Side-chain swaps in a nanobody against an acyl-CoA dehydrogenase family protein

The target, from Gammaproteobacteria and possibly one domain of a larger protein, has the sequence: MNKLSKMEFASQDKAVDLDALCQEIRERACAGEFDNQAYVSQDIIEKLKKIGVYRALVPKRFGGEEWSPRQFCGLIETLSKADGSVGWVASFGMSPAYLGSLPEETLKELYQNGPDVVFAGGIFPPQP

The binder, a nanobody (VHH), starts as: EVQLVESGGGLVQAGGSLRLSCVASGITGEPILQAWYRQPPGNERDWVATILKSNTNYADSVKGRFTVSRDNAKNTLYLQMNSLEPEDTATYYCWDFESNIWGQGTLVTVSS

The site combines helical target residues, including F92, S95, Y98, L99, S101, T106, E109 and L110, with loop residues L102, P103 and much of V117 to F124. It is largely hydrophobic, with polar groups among the rings and aliphatic side chains. Both chains are numbered sequentially, without an antibody numbering scheme. All structures and outcomes here are computed, and none is measured. Each mutant is compared with the parent sequence, meaning the best design up to that point.

Mutant 1. N100T ranks lower than the starting sequence. The swap replaces an amide in the binder's CDR3 with a branched hydroxyl side chain. Neither sequence can be placed reliably on the target, so no contact explains the difference.

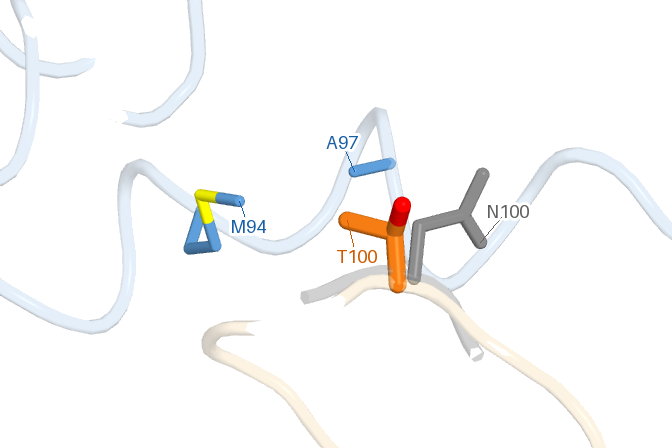
N100T near target M94 and A97, with the old binder overlaid on the new pose; in close-ups, old side chains are gray, new ones orange and target residues blue. Only one of the repeated predictions is pictured each time, with dashes for its possible hydrogen bonds; only those that persist from model to model count as bonds in the text.

Mutant 2. N57F+E98K is predicted to weaken binding. It puts an aromatic ring in CDR2 and reverses a charge in CDR3. The binder's placement remains uncertain, and the effects of the two swaps cannot be separated.

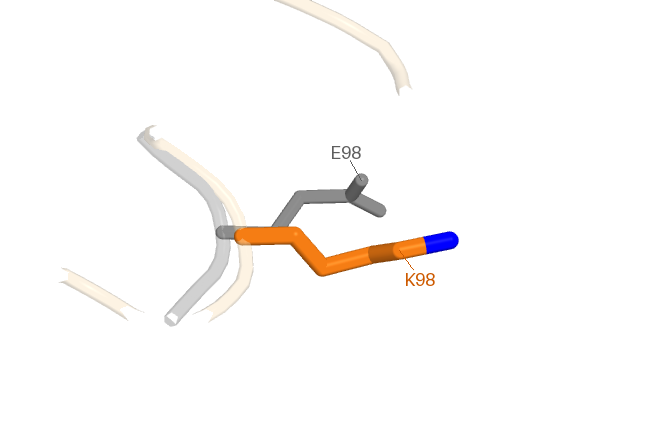
E98K, with the old binder overlaid on the new pose and no target residue near enough to draw.

Mutant 3. I27N+W95H+N100H also ranks lower. Hydrophobic side chains in CDR1 and CDR3 become more polar, and a further histidine enters CDR3. The loss of nonpolar surface may matter, but there is still no dependable interface against which to test that idea.

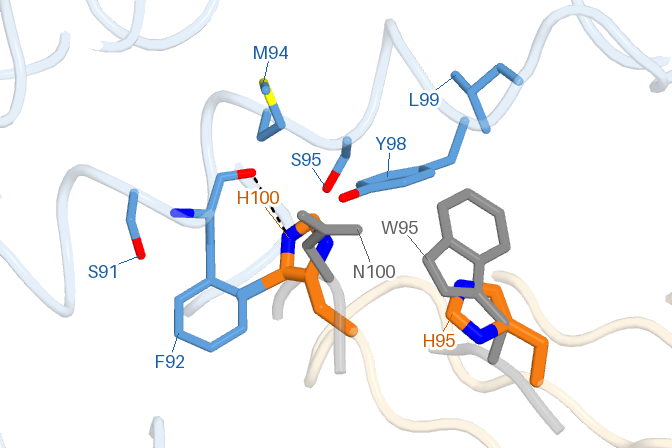
N100H and W95H with target F92, S95, Y98 and L99.

Mutant 4. I32V+L52M leaves the ranking essentially unchanged. A binding position does emerge: M52 in CDR2 rests against target E109 and L110, while V32 in CDR1 grazes target L110 and V117. These contacts bring no clear advantage, and the starting sequence remains the parent.

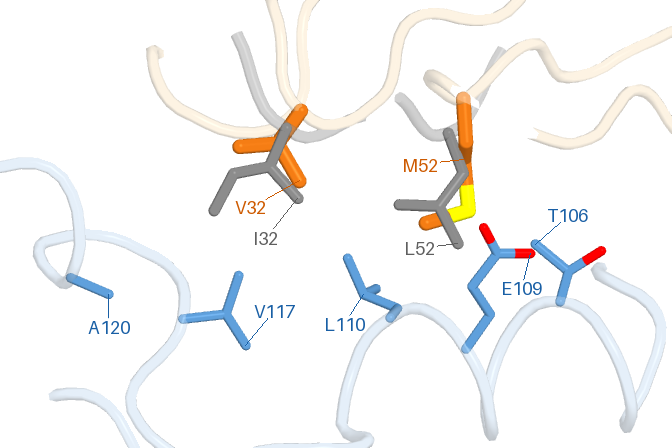
L52M and I32V with target E109, L110 and V117.

Mutant 5. G29S+E98T is predicted to strengthen binding. Where the parent has no settled placement, S29 in CDR1 now hydrogen-bonds to the backbone of target G121. T98 in CDR3 bonds through its own backbone to target S95 and lies against V118, G121 and I123. A small neutral side chain plausibly suits this nonpolar patch better than glutamate, although either swap could supply the gain. Both enter the parent sequence.

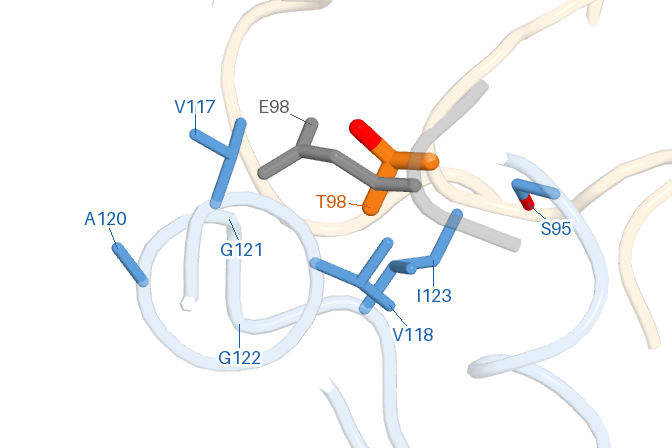
E98T with target S95, V118, G121 and I123.

Mutant 6. T28I+E30N+T50D ranks higher, with a shift in the binder's position. In CDR2, T50 only brushes target L102 and T106, whereas D50 sits against T106 and hydrogen-bonds to it, a natural pairing of carboxylate and hydroxyl. In CDR1, I28 gives up the threonine's faint contacts with target G122 to F124, and N30 lightly meets G121 and G122, where glutamate had no lasting partner.

Elsewhere, binder I27, L33 and Y37 gain packing with target W88, T106 and S101, respectively. Binder Y37 and N55 lose hydrogen bonds to target Y98 and E109, and binder W47 leaves target L102. The D50 bond is an attractive explanation, but it is not isolated here. All three swaps are carried forward.

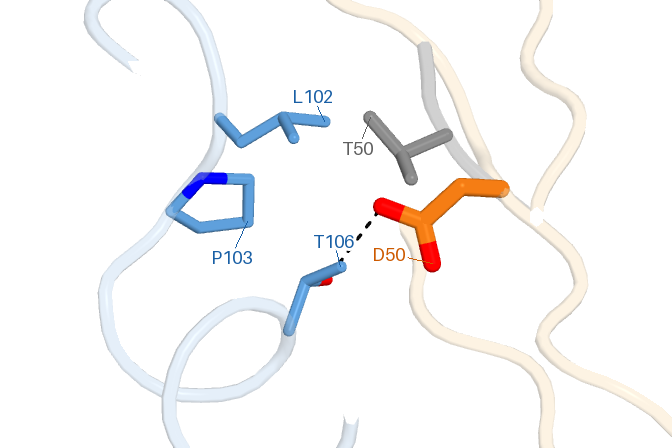
T50D with target L102, P103 and T106.

Mutant 7. For I27M+W95M+F97M, predicted binding hardly changes. The binder shifts again. M27 trades packing with target W88, I123 and F124 for a glancing contact with P128, and M95 loses target L102. M97 keeps target L99 and reaches L102, but lacks the phenylalanine's contacts with S95 and L110. The thinner interface does not explain the level outcome, and the parent sequence stands.

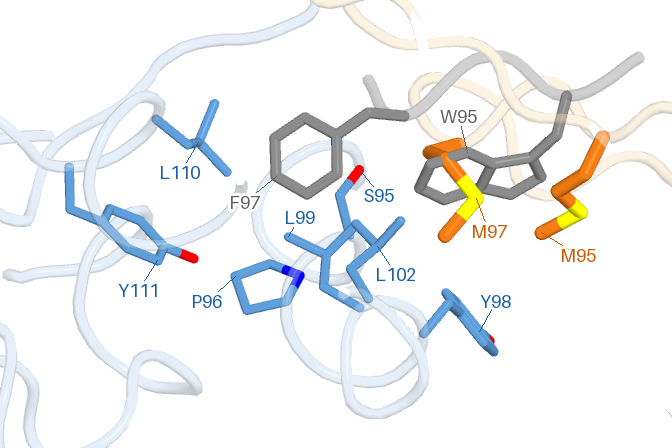
F97M and W95M with target S95, L99, L102 and L110.

Mutant 8. N30G+T98F ranks about level with the parent. G30 drops a marginal contact, and F98 meets target F119 in place of the threonine's packing with F92 and backbone bond to S95. Binder W95 and F97 gain contact with target Y98, while binder I27, I32 and Y37 lose interactions. Gains and losses may cancel, and neither swap is kept.

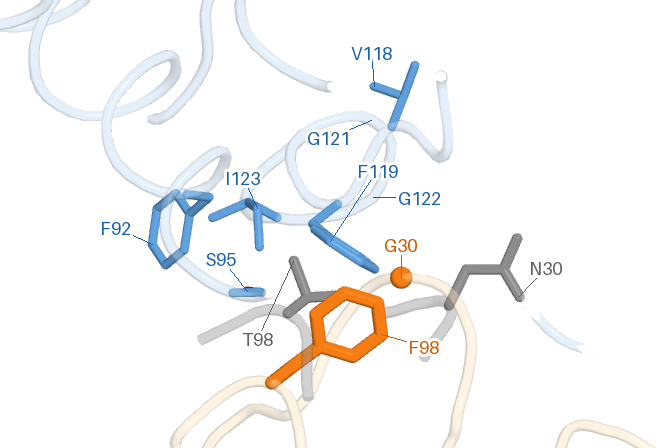
T98F and N30G with target F92, S95, F119 and G121.

Mutant 9. N30Q+D50Y+F97V is predicted to weaken binding greatly, and the binder can no longer be placed with confidence. Tyrosine removes the carboxylate that bonds to target T106. Valine is much shorter than the ring that spans target S95, L99 and L110. Either could matter more than lengthening the lightly engaged N30, but this mutant cannot divide the blame.

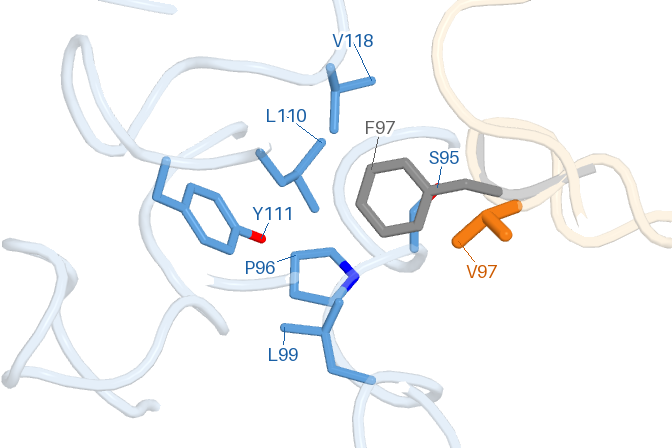
F97V overlaid on the parent's pose, with target S95, L99 and L110.

Mutant 10. F97L alone makes no appreciable difference to the ranking. Leucine keeps contact with target S95 and L99 and adds F119, while losing L110 and the backbone bond to S95. Binder I32 also leaves target V117. A sizeable aliphatic side chain can apparently substitute for phenylalanine here, but the parent retains F97.

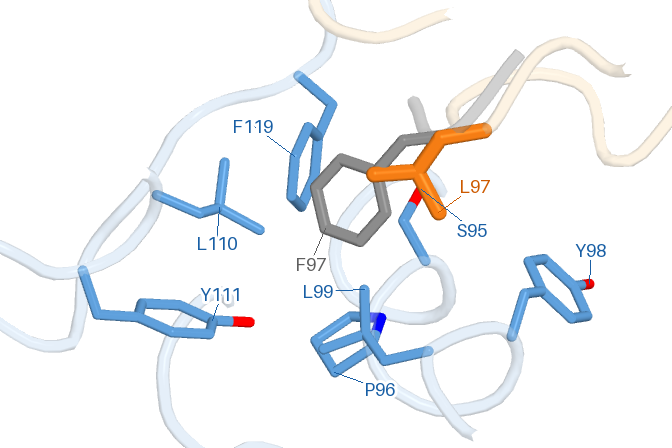
F97L with target S95, L99, L110 and F119.

Mutant 11. D50G ranks far lower. Glycine removes both the hydrogen bond and the packing with target T106, and the model no longer settles on a binding position. This single swap shows how much the parent depends on D50, although added backbone flexibility may contribute along with the lost contact.

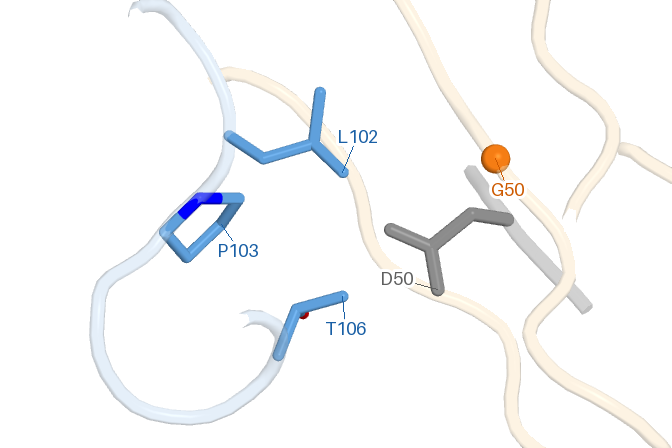
D50G with target L102, P103 and T106.

Mutant 12. With F97W, binding is predicted to strengthen. The larger ring keeps target S95, L99 and L110 and extends to V117 and V118. The hydrogen bond changes too: F97 uses its own backbone, whereas the W97 side chain bonds to the backbone of target S95. Binder W95 gains target Y98, and binder T98 loses target F92. The indole probably helps by filling more of the hydrophobic hollow while donating a hydrogen bond. W97 joins the parent sequence.

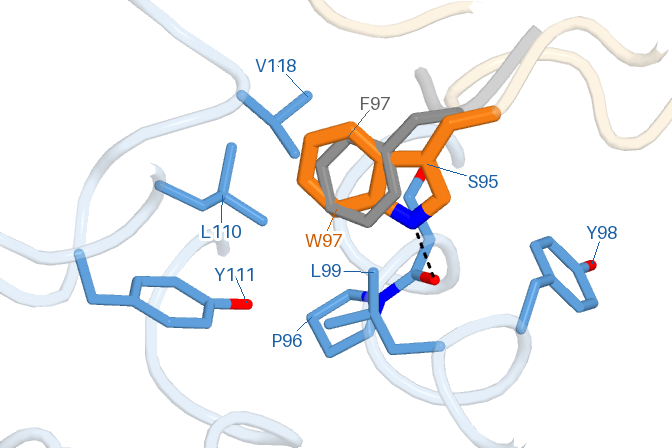
F97W with target S95, L99, L110 and V118.

Mutant 13. N30S+N57K+W97L ranks lower. S30 grazes target G122 as N30 does. K57 replaces hydrogen bonds to target T106 and E109 with a salt bridge to E109 and packing against E105 and T106. L97 touches target L99 and F119, giving up the indole's bond and most of its reach. Since leucine matches phenylalanine in mutant 10 and tryptophan surpasses it, W97L is a likely cause. The new salt bridge, even with a bond from binder N55 to target E109, does not rescue the combination.

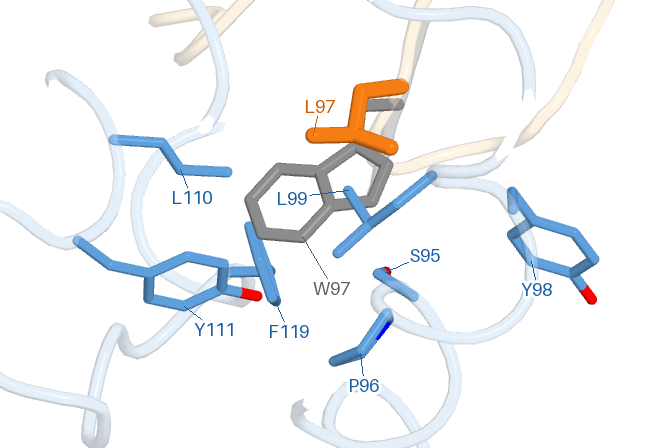
W97L with target S95, L99, L110 and F119.

Mutant 14. W97Y is predicted to weaken binding sharply. Tyrosine still lies against target S95, L99 and L110, but loses V117, V118 and the hydrogen bond. Phenylalanine covers the same residues, so reduced reach may not account for so large a drop. The tyrosine hydroxyl may be poorly accommodated in these nonpolar surroundings.

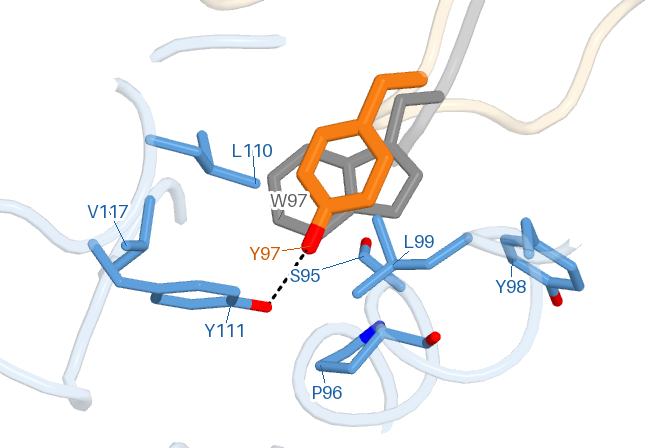
W97Y with target S95, L99, L110 and V117.

Mutant 15. L33F ranks far below the parent. L33, in CDR1, rests against target T106; with phenylalanine, no reliable placement survives. The ring may simply be too bulky for the space beside that helix.

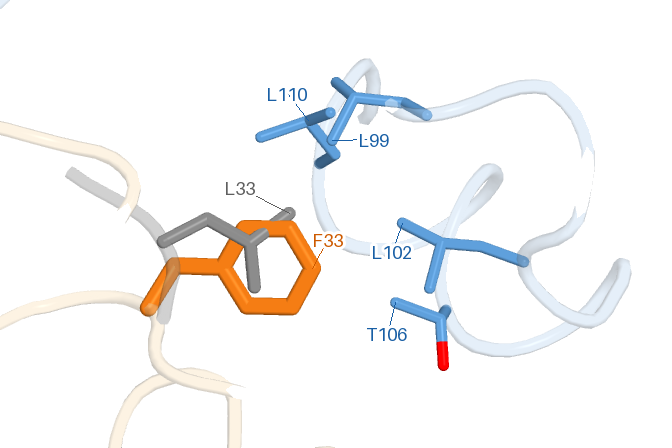
L33F with target L102, T106 and L110.

Mutant 16. L33R+N57S+W95I brings a large predicted weakening, again without a dependable placement. The swaps disturb binder L33's packing with target T106, N57's bonds to T106 and E109, and W95's packing with Y98 and L102. A long, charged arginine fits the idea of crowding at position 33, but the other swaps may contribute.

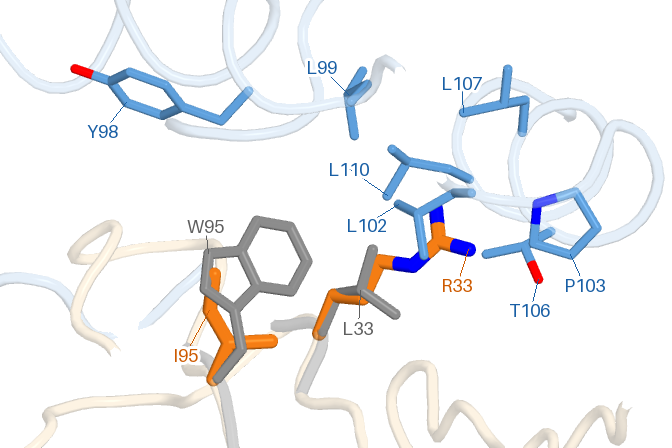
L33R and W95I overlaid on the parent's pose, with target Y98, L102 and T106.

Mutant 17. D50Y+N57V+N100D ranks lower, and the binder adopts a different pose. Y50 and V57 abandon the CDR2 hydrogen bonds around target T106 and E109; both meet target A97, and Y50 also meets P69. D100 exchanges packing with target Y98 for a salt bridge to R70. The new arrangement seems a poor replacement for the old polar network, and the parent is unchanged.

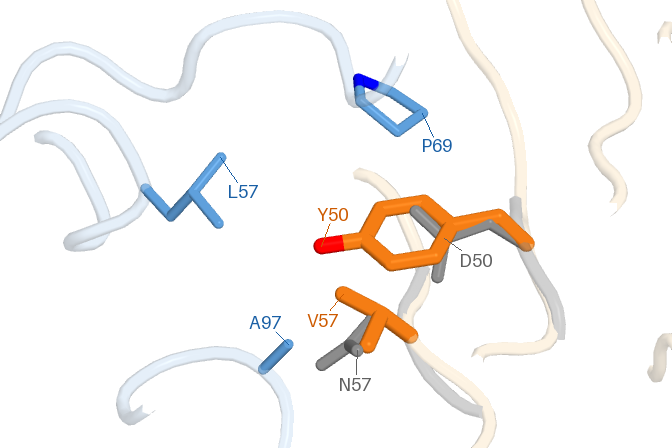
D50Y and N57V with target P69 and A97, with the old binder overlaid on the new pose.

Mutant 18. I27F+L33V+S99F is predicted to strengthen binding. F27 leaves target W88 and P125 to lie against F124, with a hydrogen bond between their backbones. The smaller V33 moves from target T106 to the hydrophobic L102 and L110. In CDR3, F99 nestles among target F92, F119 and I123, where serine has no persistent contact. Binder S29 gains bonds to the backbone of target G122, binder Y37 switches its bond to the backbone of target S101, and binder W95 loses target Y98. Better hydrophobic coverage and backbone pairing plausibly act together, though no swap is isolated. All three are kept.

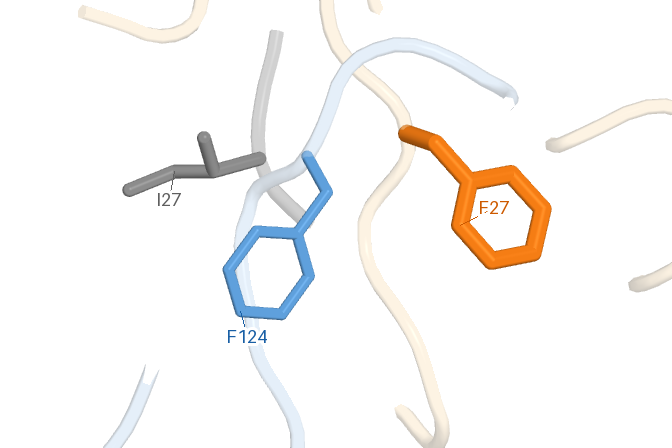
I27F with target F124, with the old binder overlaid on the new pose.

The best design overall ranks far above the start and has a confidently modelled interface. It carries I27F+T28I+G29S+E30N+L33V+T50D+F97W+E98T+S99F, giving the sequence: EVQLVESGGGLVQAGGSLRLSCVASGFISNPIVQAWYRQPPGNERDWVADILKSNTNYADSVKGRFTVSRDNAKNTLYLQMNSLEPEDTATYYCWDWTFNIWGQGTLVTVSS

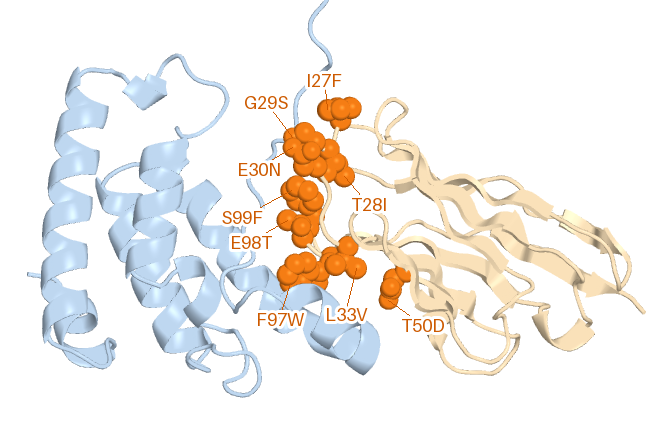
The final complex, with the target pale blue, the binder pale orange and side chains that differ from the start as orange spheres.

For this target, the predictions favor a hydrophobic center with well-placed hydrogen bonds around it. The clearest preferences are at binder positions 97 and 50. Tryptophan at 97 fills the hollow around target L99, L110 and V117 and bonds to the S95 backbone. Aspartate at 50 engages target T106, alongside binder N57, which bonds to T106 and E109.

With less direct evidence, the predictions favor a compact aliphatic residue at binder 33 against target L102 and L110, and aromatic rings at 27 and 99 against target F124 and the F92, F119 and I123 cluster. Serine at 29 bonds to the target loop's backbone, threonine at 98 meets target F92 and F119, and binder W95 and Y37 cover the edge at target S101.

The predictions argue against tyrosine at binder 97, bulk at 33, and glycine or, less certainly, tyrosine at 50. Both mutants that form a new salt bridge rank lower, so charge pairing is not expected to repay the loss of these packing contacts and hydrogen bonds.